Nanobody variants against Saccharolobus solfataricus methionine aminopeptidase

Target, methionine aminopeptidase: MTEDELNKLLLAGKIAAKARDEVSLDVKASAKVLDICEEVESIIIENKAFPSFPCNISINSEAAHYSPTINDEKRIPEGAVVKLDLGAHIDGFISDTAITISLDSRYQRLLDASKTALEAAITNFKAGLSIGEIGRVIEKVIRAQGYKPIRNLGGHLIRRYELHAGVFIPNVYERGLGVIQSDSVYAIEPFATDGGGEVVEGKSITIYSLKNPNIKGLSSRENELIDFIYTRFNYLPFSERWLKEFSTNVDELRNNIKNLVKKGALRGYPILIEIKKGVVSQFEHTVIVKGDSIIVSTKSL

Starting nanobody, numbered sequentially rather than by an antibody scheme: QVQLVESGGGVVQPGRSLRLSCAASGFTFSYYDMGWYRQAPGKQRELVASISSSGGSTNYADSVKGRFTISRDNSKNTMYLQMNSLKPEDTAVYYCAAGRYYEWGVSYDYWGQGTQVTVSS

Here is the predicted structure of the unmutated complex.
Amino acid sequence: MTEDELNKLLLAGKIAAKARDEVSLDVKASAKVLDICEEVESIIIENKAFPSFPCNISINSEAAHYSPTINDEKRIPEGAVVKLDLGAHIDGFISDTAITISLDSRYQRLLDASKTALEAAITNFKAGLSIGEIGRVIEKVIRAQGYKPIRNLGGHLIRRYELHAGVFIPNVYERGLGVIQSDSVYAIEPFATDGGGEVVEGKSITIYSLKNPNIKGLSSRENELIDFIYTRFNYLPFSERWLKEFSTNVDELRNNIKNLVKKGALRGYPILIEIKKGVVSQFEHTVIVKGDSIIVSTKSL
Amino acid sequence: QVQLVESGGGVVQPGRSLRLSCAASGFTFSYYDMGWYRQAPGKQRELVASISSSGGSTNYADSVKGRFTISRDNSKNTMYLQMNSLKPEDTAVYYCAAGRYYEWGVSYDYWGQGTQVTVSS
Repeated sequence: MTEDELNKLLLAGKIAAKARDEVSLDVKASAKVLDICEEVESIIIENKAFPSFPCNISINSEAAHYSPTINDEKRIPEGAVVKLDLGAHIDGFISDTAITISLDSRYQRLLDASKTALEAAITNFKAGLSIGEIGRVIEKVIRAQGYKPIRNLGGHLIRRYELHAGVFIPNVYERGLGVIQSDSVYAIEPFATDGGGEVVEGKSITIYSLKNPNIKGLSSRENELIDFIYTRFNYLPFSERWLKEFSTNVDELRNNIKNLVKKGALRGYPILIEIKKGVVSQFEHTVIVKGDSIIVSTKSL
Repeated sequence: QVQLVESGGGVVQPGRSLRLSCAASGFTFSYYDMGWYRQAPGKQRELVASISSSGGSTNYADSVKGRFTISRDNSKNTMYLQMNSLKPEDTAVYYCAAGRYYEWGVSYDYWGQGTQVTVSS
């Protein structure tokens, strides 16, 4: 990792932390989810970075993978537990962070469970440590508060233009995952719930990424859309909200995306929902492992 | 190390049944979603059925709904596929797969070597 690469990672982290901390104050009952996520993404762009993925805003039993659609009218309910998940990149050097806000004080202990688990995981995070031991730390903290970690969702290794670089950071103890590597970037994201402790796919798909740009039998317009996606986003996730420059006809755009998912050119990310409809809390930081130290790139300023 | 070993394939007549098993070792089975995939000659691999890590949620391809049943026994580290009313178009190599969610997708980390199912008169 060069000094220039590290500086881009640190700056992307500061920008994501700024967006997270400023916009979290606007998470209130009746606020439009679209307004919240556009504010996140605008702060990132105004600070000369790009969103590394669409702003996620997940409510109550929704764990992940909802981003507002074009003209989305969804509003935050009274008493909601809201996960705001966002990221920035500079030249493909990525930050990824999340916060949970509860509009119902009865869920404060649930929030504390995932937040304290993240802090404990970071305190123990070092090169050469078994990755499964991070899962043990997270699991112990969450269970000690009387909640369950989500066992089939977790954090990940990050590389340039690559949110998922193949290494899983678990929320529960697990053997055989290898060790934390120096000169590497990880997202650590404990999920706690008062439900069953696993997620399943829901029906809503609002987030996509390029999967295979070389699918045969695509129309000229479909190939133009693939080229647009690759040029703007590489293999990073995107929202239909970011495709308005390509097409002003929303119904046509959605049909093109649907066809490209069906043909295997794009991947869709269905909303992830807690299996028992339990409430979910998530906190997330990006950490940089350099030599014997770690740097939390997304820590509050 | 991690292994997924399919068994129970064979040659059967149309209308008959087979039961496939997938024995898992080397990882914490109850943490993973599981799936059965199949690949017929000259075709792309397709999802047949999937089951959540606890067994609480299942999904099926339209072509097999009502005929196939996926199940798992976490105490035995084994997943099953009961295949009833078999048709010639069910002829394929059947693969067991294990996966889970990253924040930005599912990764099928582990795959079996497959078991042949042939349905012919």

All structures and binding outcomes here were computed, and none was measured experimentally.

1. The first replacement was valine 106 to proline in the binder's CDR3, where the valine had no stable contact with the target. Predicted affinity was higher, and this variant became the baseline, the design on which further replacements were made. Pro106 only grazed target His164 and Arg267. Binder Arg100 gained a hydrogen bond to the backbone of target Arg151, while binder Glu103 lost one to target His156, so proline may have acted through the shape of the loop.

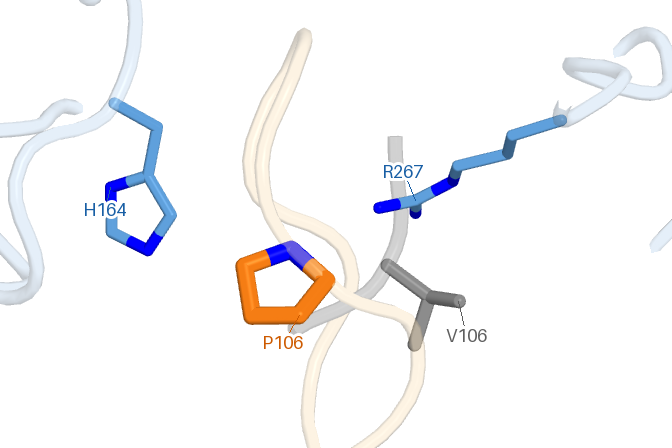
Valine 106 to proline near target His164 and Arg267, with the old binder overlaid on the new pose, the old side chain gray, the new one orange and target residues blue. Here and below, any dashes link polar atoms that lie close in one sampled model; only those that persist from model to model count as bonds in the text.

2. Serine 50 to arginine in CDR2 came with proline 106 to leucine. The serine had no lasting contact, and the proline only its glancing ones. This variant was predicted to outperform the baseline, and both replacements were carried forward. Arg50 formed a salt bridge with target Glu201, whereas Leu106 made no persistent contact. The charge pair seemed the likelier cause, though it was not isolated.

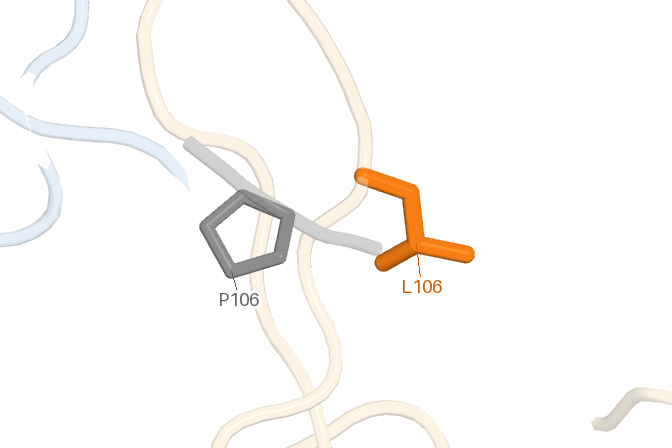
Proline 106 to leucine, with the old binder overlaid on the new pose and no target residue near enough to draw.

3. Serine 30 to threonine in CDR1 was paired with arginine 50 to serine. The backbone of Ser30 had hydrogen-bonded to target Arg151, and Arg50 had paired with target Glu201. Predicted binding was lower, and the baseline stood. Thr30 kept the backbone bond, but the salt bridge was gone, a loss that new hydrogen bonds elsewhere apparently did not repay.

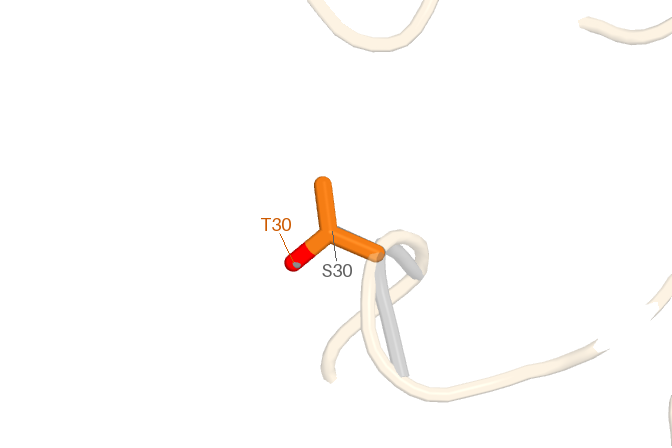
Serine 30 to threonine, with no target residue near enough to draw.

4. Arginine 50 to serine, at the partner of target Glu201, was next combined with tyrosine 108 to phenylalanine, at a CDR3 position without stable contact. Computed affinity was reduced, and neither was kept. Phe108 also stayed out of the interface, while binder Tyr101 lost its packing against target Leu153. The missing salt bridge was again the simplest explanation.

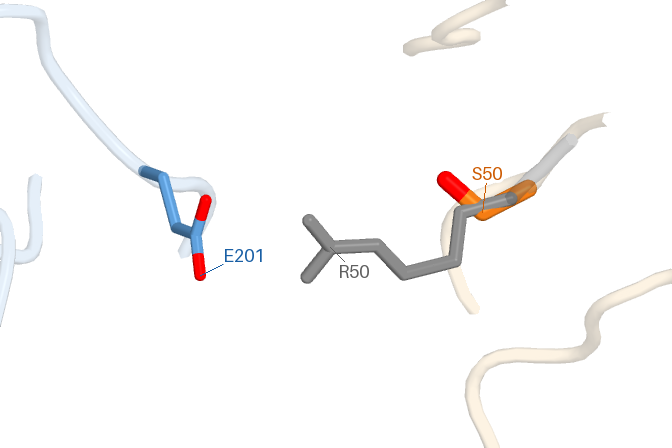
Arginine 50 to serine, shown with target Glu201.

5. This variant combined phenylalanine 27 to lysine in CDR1, serine 54 to glutamine in CDR2 and glutamate 103 to aspartate in CDR3. Phe27 had brushed target Glu174, and Ser54 had hydrogen-bonded to target Glu198. Glu103 had bonded to target His65 and His156, close to the target's acidic cluster of Asp85, Asp96, Glu189 and Glu284. The nanobody became a far weaker predicted binder, and the baseline stayed. It could not be placed reliably on the target, so no contacts showed which replacement was responsible.

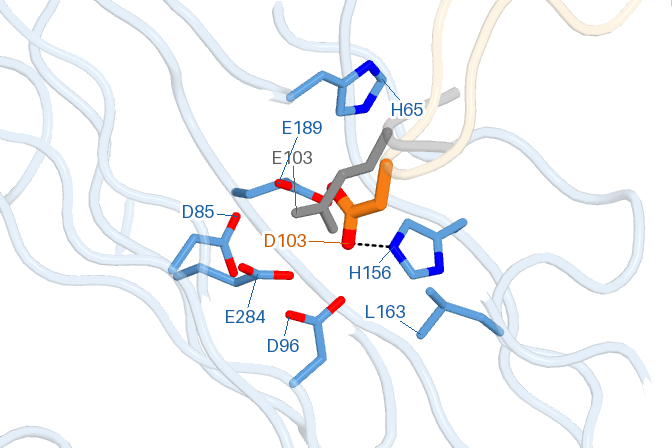
Glutamate 103 to aspartate among target His65, Asp85, Asp96, His156, Glu189 and Glu284.

6. Arginine 50 to serine was joined by serine 107 to glutamate in CDR3. Arg50 had paired with target Glu201, and Ser107 had just reached target His164. According to the model, the combination likely had no effect on binding, and it was not adopted. Glu107 formed a salt bridge with target Arg267, which plausibly made up for the one given up at binder position 50.

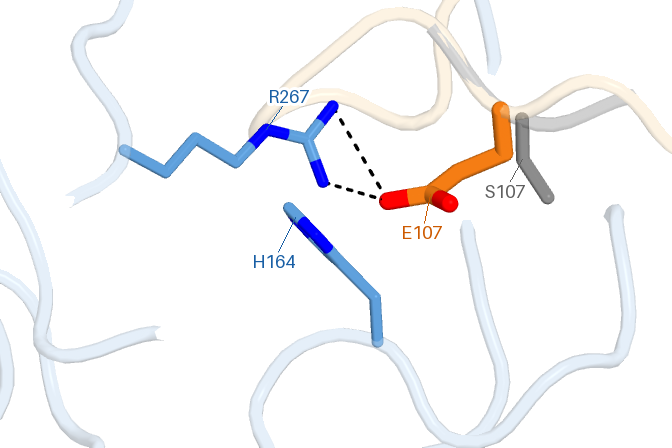
Serine 107 to glutamate beside target His164 and Arg267.

7. Tryptophan 104 to tyrosine in CDR3 accompanied arginine 50 to serine. Arg50 had bridged to target Glu201, and Trp104 had occupied a largely hydrophobic pocket of target Phe53, His65, Leu163, Ile207, Pro237 and Tyr269. Predicted affinity was lower, leaving the baseline in place. Tyr104 kept that packing and added a hydrogen bond to target Asn56, so the decline may have reflected the lost salt bridge more than the smaller ring.

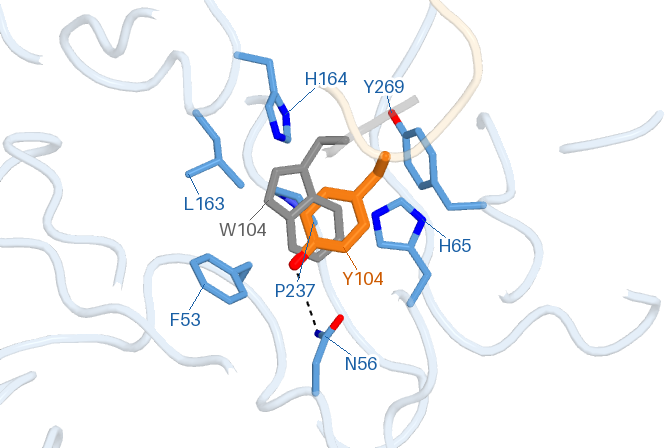
Tryptophan 104 to tyrosine among target Phe53, Asn56, His65, Leu163, Pro237 and Tyr269.

8. Five replacements came together: arginine 50 to serine, serine 53 to glycine, glutamate 103 to lysine, tryptophan 104 to phenylalanine and serine 107 to threonine. In CDR2, Arg50 had paired with target Glu201, and Ser53 had hydrogen-bonded to target Arg151 and Glu198. Glu103 had faced the acidic cluster, Trp104 had filled the pocket, and Ser107 had grazed target His164. The variant performed better than the baseline in the prediction and replaced it. Lys103 formed salt bridges with target Asp85, Asp96, Glu189 and Glu284, Phe104 retained the pocket, and Thr107 rested against target His164, while Ser50 and Gly53 touched little or nothing. Turning repulsion into attraction was an appealing explanation, but no single replacement could be credited.

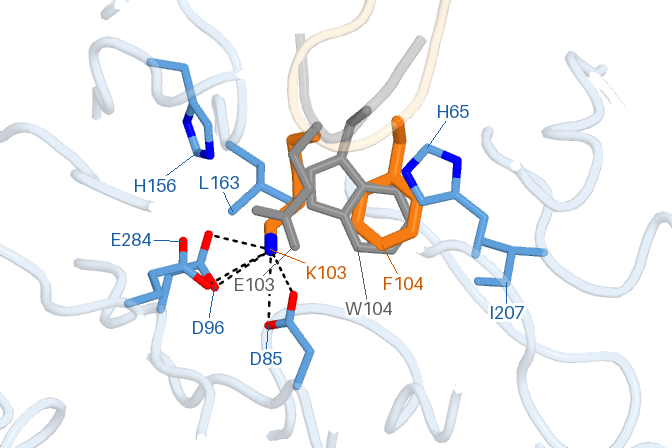
Glutamate 103 to lysine and tryptophan 104 to phenylalanine, with target His65, Asp85, Asp96, Leu163, Ile207 and Glu284.

9. Glycine 105 to aspartate and threonine 107 to phenylalanine both lay in CDR3. Gly105 had lightly touched target His65, Arg267 and Tyr269, and Thr107 had leaned on target His164. Predicted binding was probably lower, and the baseline was retained. Asp105 paired with target Arg267 and packed against Tyr269, but Phe107 only brushed target Gly166, and binder Lys103 lost its salt bridge to target Glu189. The loop may have shifted to accommodate the larger side chains.

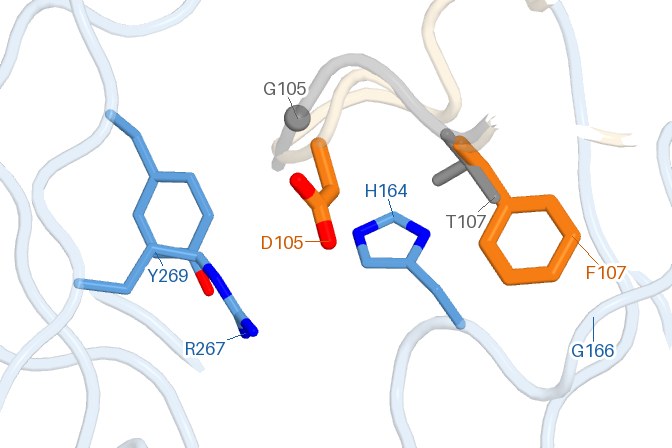
Glycine 105 to aspartate and threonine 107 to phenylalanine, with target His164, Gly166, Arg267 and Tyr269.

10. Tyrosine 31 to lysine in CDR1 came with glycine 105 to asparagine. Tyr31 had lain against target Arg151 and Val172, and Gly105 had skimmed the pocket's edge. Expected affinity was greatly reduced, and the variant was dropped. No trustworthy bound structure emerged. A lysine near target Arg151 could have been repelled, or the loop could have needed glycine's flexibility, but both ideas remained conjecture.

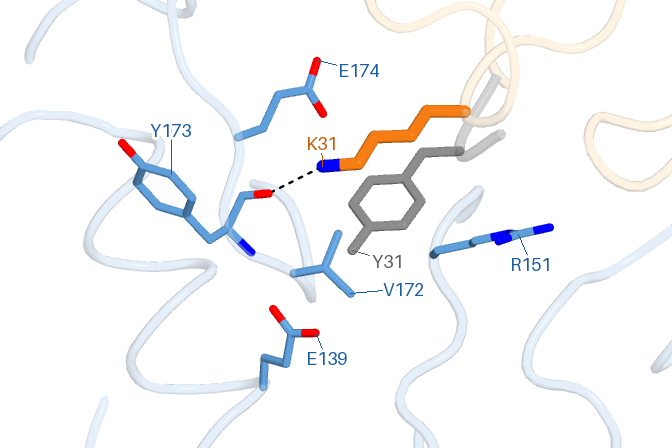
Tyrosine 31 to lysine near target Glu139, Arg151, Val172, Tyr173 and Glu174.

11. Lysine 103 to glycine and phenylalanine 104 to methionine changed the residues that engaged the target's acidic cluster and hydrophobic pocket. The nanobody was predicted to bind neither more tightly nor more weakly, so the baseline remained. Gly103 kept only a backbone hydrogen bond to target His65. Met104 filled part of the pocket, its backbone bonding to target His65 and His164. The contacts did not explain why shedding the salt bridges had no net cost; perhaps lacking an acid here mattered more than having a base.

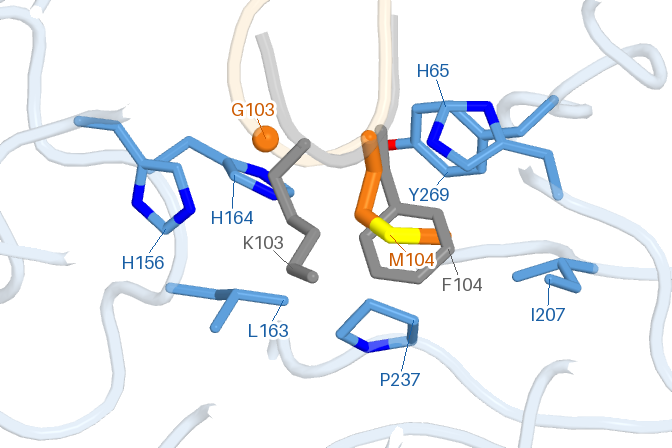
Lysine 103 to glycine and phenylalanine 104 to methionine, with target His65, His156, Leu163, His164, Ile207 and Tyr269.

12. Threonine 107 to tyrosine was made alone, where the threonine had packed against target His164. The model indicated that it likely enhanced binding, and the variant became the baseline. Tyr107 hydrogen-bonded to target His164 and packed against both that histidine and target Arg267. The gain belonged to this replacement, presumably because the ring offered a broad face to these planar side chains while also carrying a polar hydroxyl.

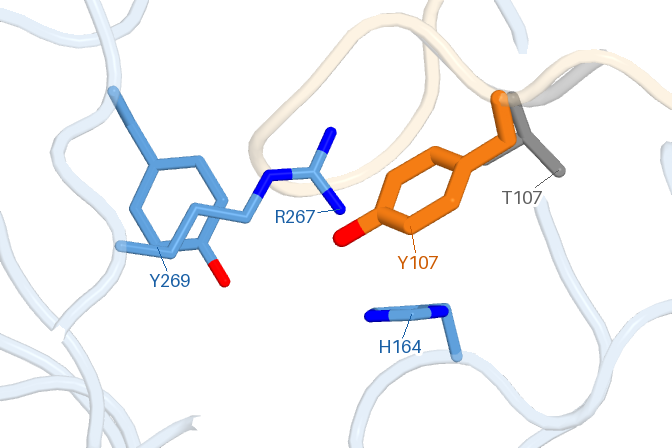
Threonine 107 to tyrosine beside target His164, Arg267 and Tyr269.

13. Tyrosine 102 to histidine was combined with tyrosine 108 to tryptophan in CDR3. Tyr102 had nestled against target His156, His164 and Phe168, while Tyr108 had no lasting contact. Predicted affinity was slightly lower, and the baseline held. His102 touched target Gly166 and Phe168 but neither histidine, and Trp108 remained unengaged. Binder Lys103 also lost some packing, suggesting a looser fit around the smaller ring.

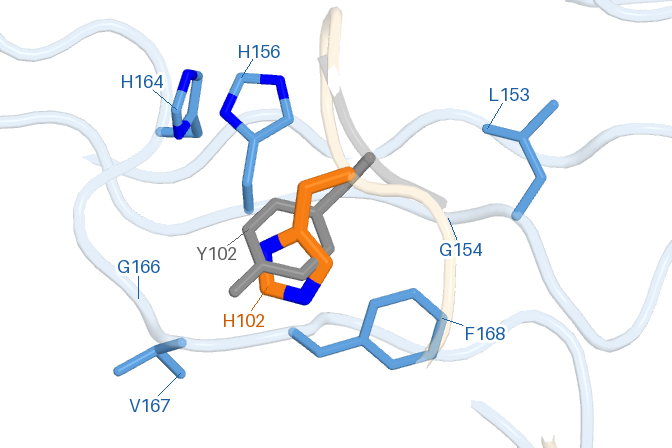
Tyrosine 102 to histidine near target His156, His164, Gly166 and Phe168.

14. Serine 57 to tyrosine in CDR2 came with phenylalanine 104 to methionine and tyrosine 107 to phenylalanine. Ser57 had touched target Val200, Phe104 had filled the pocket, and Tyr107 had engaged target His164 and Arg267. The variant was predicted to perform worse than the baseline and was set aside. Tyr57 added a hydrogen bond to the backbone of target Glu201, but Met104 reached only target Leu163, Pro237 and Tyr269, and Phe107 kept only its packing against target His164. The CDR3 losses probably outweighed the new bond.

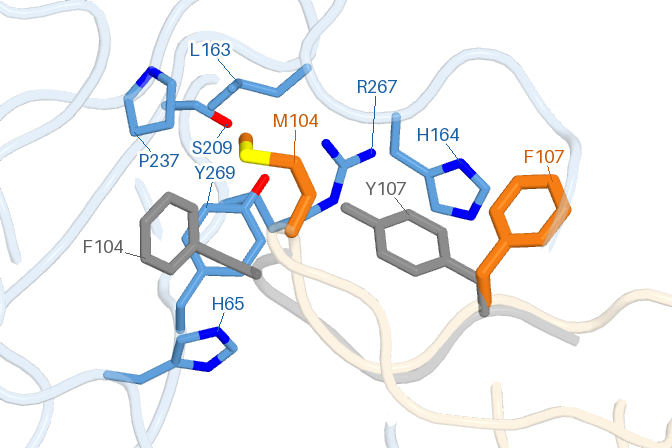
Phenylalanine 104 to methionine and tyrosine 107 to phenylalanine, with target Leu163, His164, Pro237, Arg267 and Tyr269.

15. Aspartate 33 to asparagine in CDR1 was paired with tyrosine 107 to serine. Asp33 had hydrogen-bonded to target Asn152 near the like charge of target Glu198, and Tyr107 had lain against target His164 and Arg267. Modelled binding was lower, and neither replacement was retained. Asn33 preserved its bond without the repulsion, whereas Ser107 made no stable contact, which pointed to the missing tyrosine as the likelier cause.

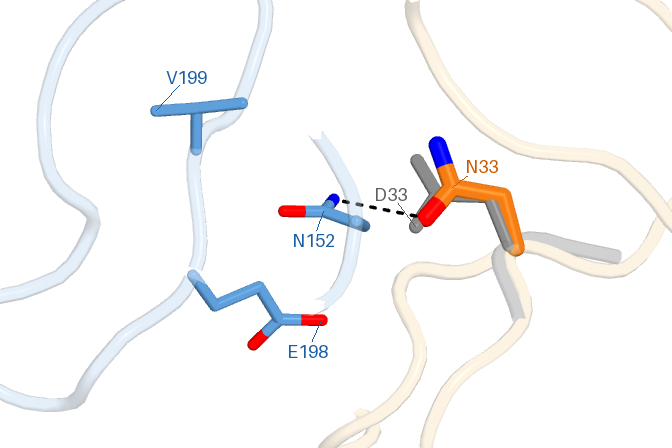
Aspartate 33 to asparagine beside target Asn152, Glu198 and Val199.

16. Phenylalanine 104 to methionine and glycine 105 to aspartate altered the pocket residue and its neighbour, which had grazed target His65, Arg267 and Tyr269. Predicted affinity was sharply reduced, and the baseline stood. Met104 kept much of the pocket, and Asp105 again paired with target Arg267. Farther away, binder Ser52, Tyr101 and Tyr102 lost contacts with target Glu198, Asn152 and His156, respectively, though other contacts appeared. Replacing glycine may have strained the loop, but the contacts did not account for so large a drop.

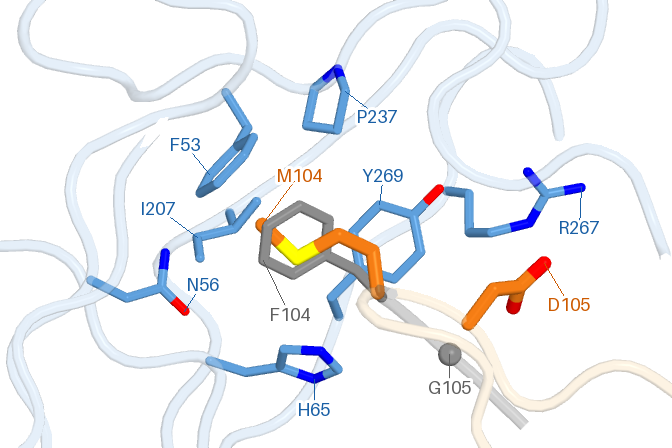
Phenylalanine 104 to methionine and glycine 105 to aspartate, with target Phe53, His65, Ile207, Pro237, Arg267 and Tyr269.

17. Serine 50 to arginine was combined with tyrosine 102 to histidine and phenylalanine 104 to methionine. Ser50 had no persistent contact, Tyr102 had touched target His156, His164 and Phe168, and Phe104 had sat in the pocket. The model suggested that binding was likely unaffected, and the baseline was kept. Arg50 restored the salt bridge to target Glu201, and His102 hydrogen-bonded to target His164, while Met104 covered less of the pocket. The polar gains may have balanced the poorer packing.

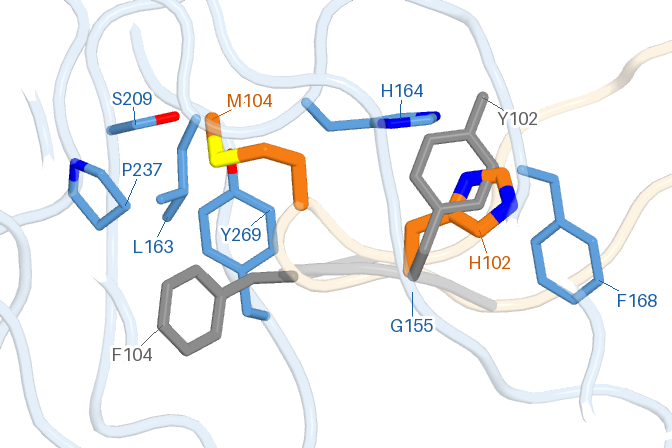
Tyrosine 102 to histidine and phenylalanine 104 to methionine, with target Leu163, His164, Phe168, Pro237 and Tyr269.

The best design overall was variant 12, which had a confidently modelled interface and was predicted to bind far better than the starting nanobody. It carried serine 53 to glycine, glutamate 103 to lysine, tryptophan 104 to phenylalanine, valine 106 to leucine and serine 107 to tyrosine.

Final sequence: QVQLVESGGGVVQPGRSLRLSCAASGFTFSYYDMGWYRQAPGKQRELVASISGSGGSTNYADSVKGRFTISRDNSKNTMYLQMNSLKPEDTAVYYCAAGRYYKFGLYYDYWGQGTQVTVSS

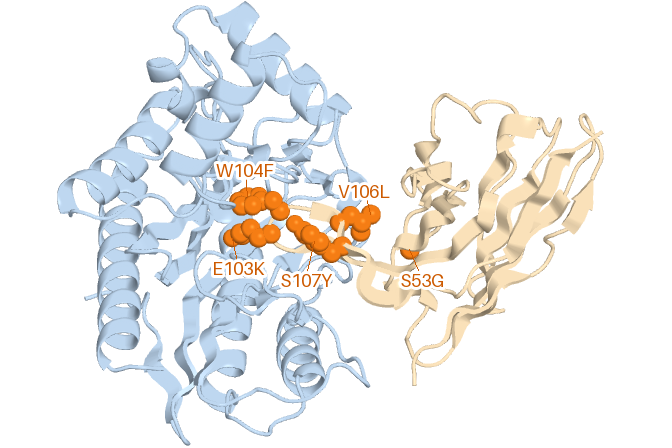
The whole final complex, with the target pale blue, the binder pale orange and the side chains that differ from the start as orange spheres.

The predictions favored an interface carried mainly by CDR3. Tyrosine at binder position 107, against target His164 and Arg267, had the clearest support. Position 104 suited a hydrophobic ring, with methionine tolerated only in some combinations. Lysine at 103 complemented the target's acidic cluster, although glycine alongside Met104 did about as well, and tyrosine seemed mildly preferable to histidine at 102. Binder Arg100, paired with target Glu174, and binder Tyr101, bonded to target Asn152 and Glu201, were never varied.

Outside CDR3, the favored design kept Tyr31 against target Arg151 and Val172, and small residues at 52 to 54 hydrogen-bonded to target Glu198. Arginine at binder position 50 appeared helpful but dispensable. The predictions argued against an acid at 103, and against replacing Gly105 even when that gained a salt bridge. They also suggested care with binder Phe27, Tyr31 and Ser54, though all these cautions rested on variants with several replacements.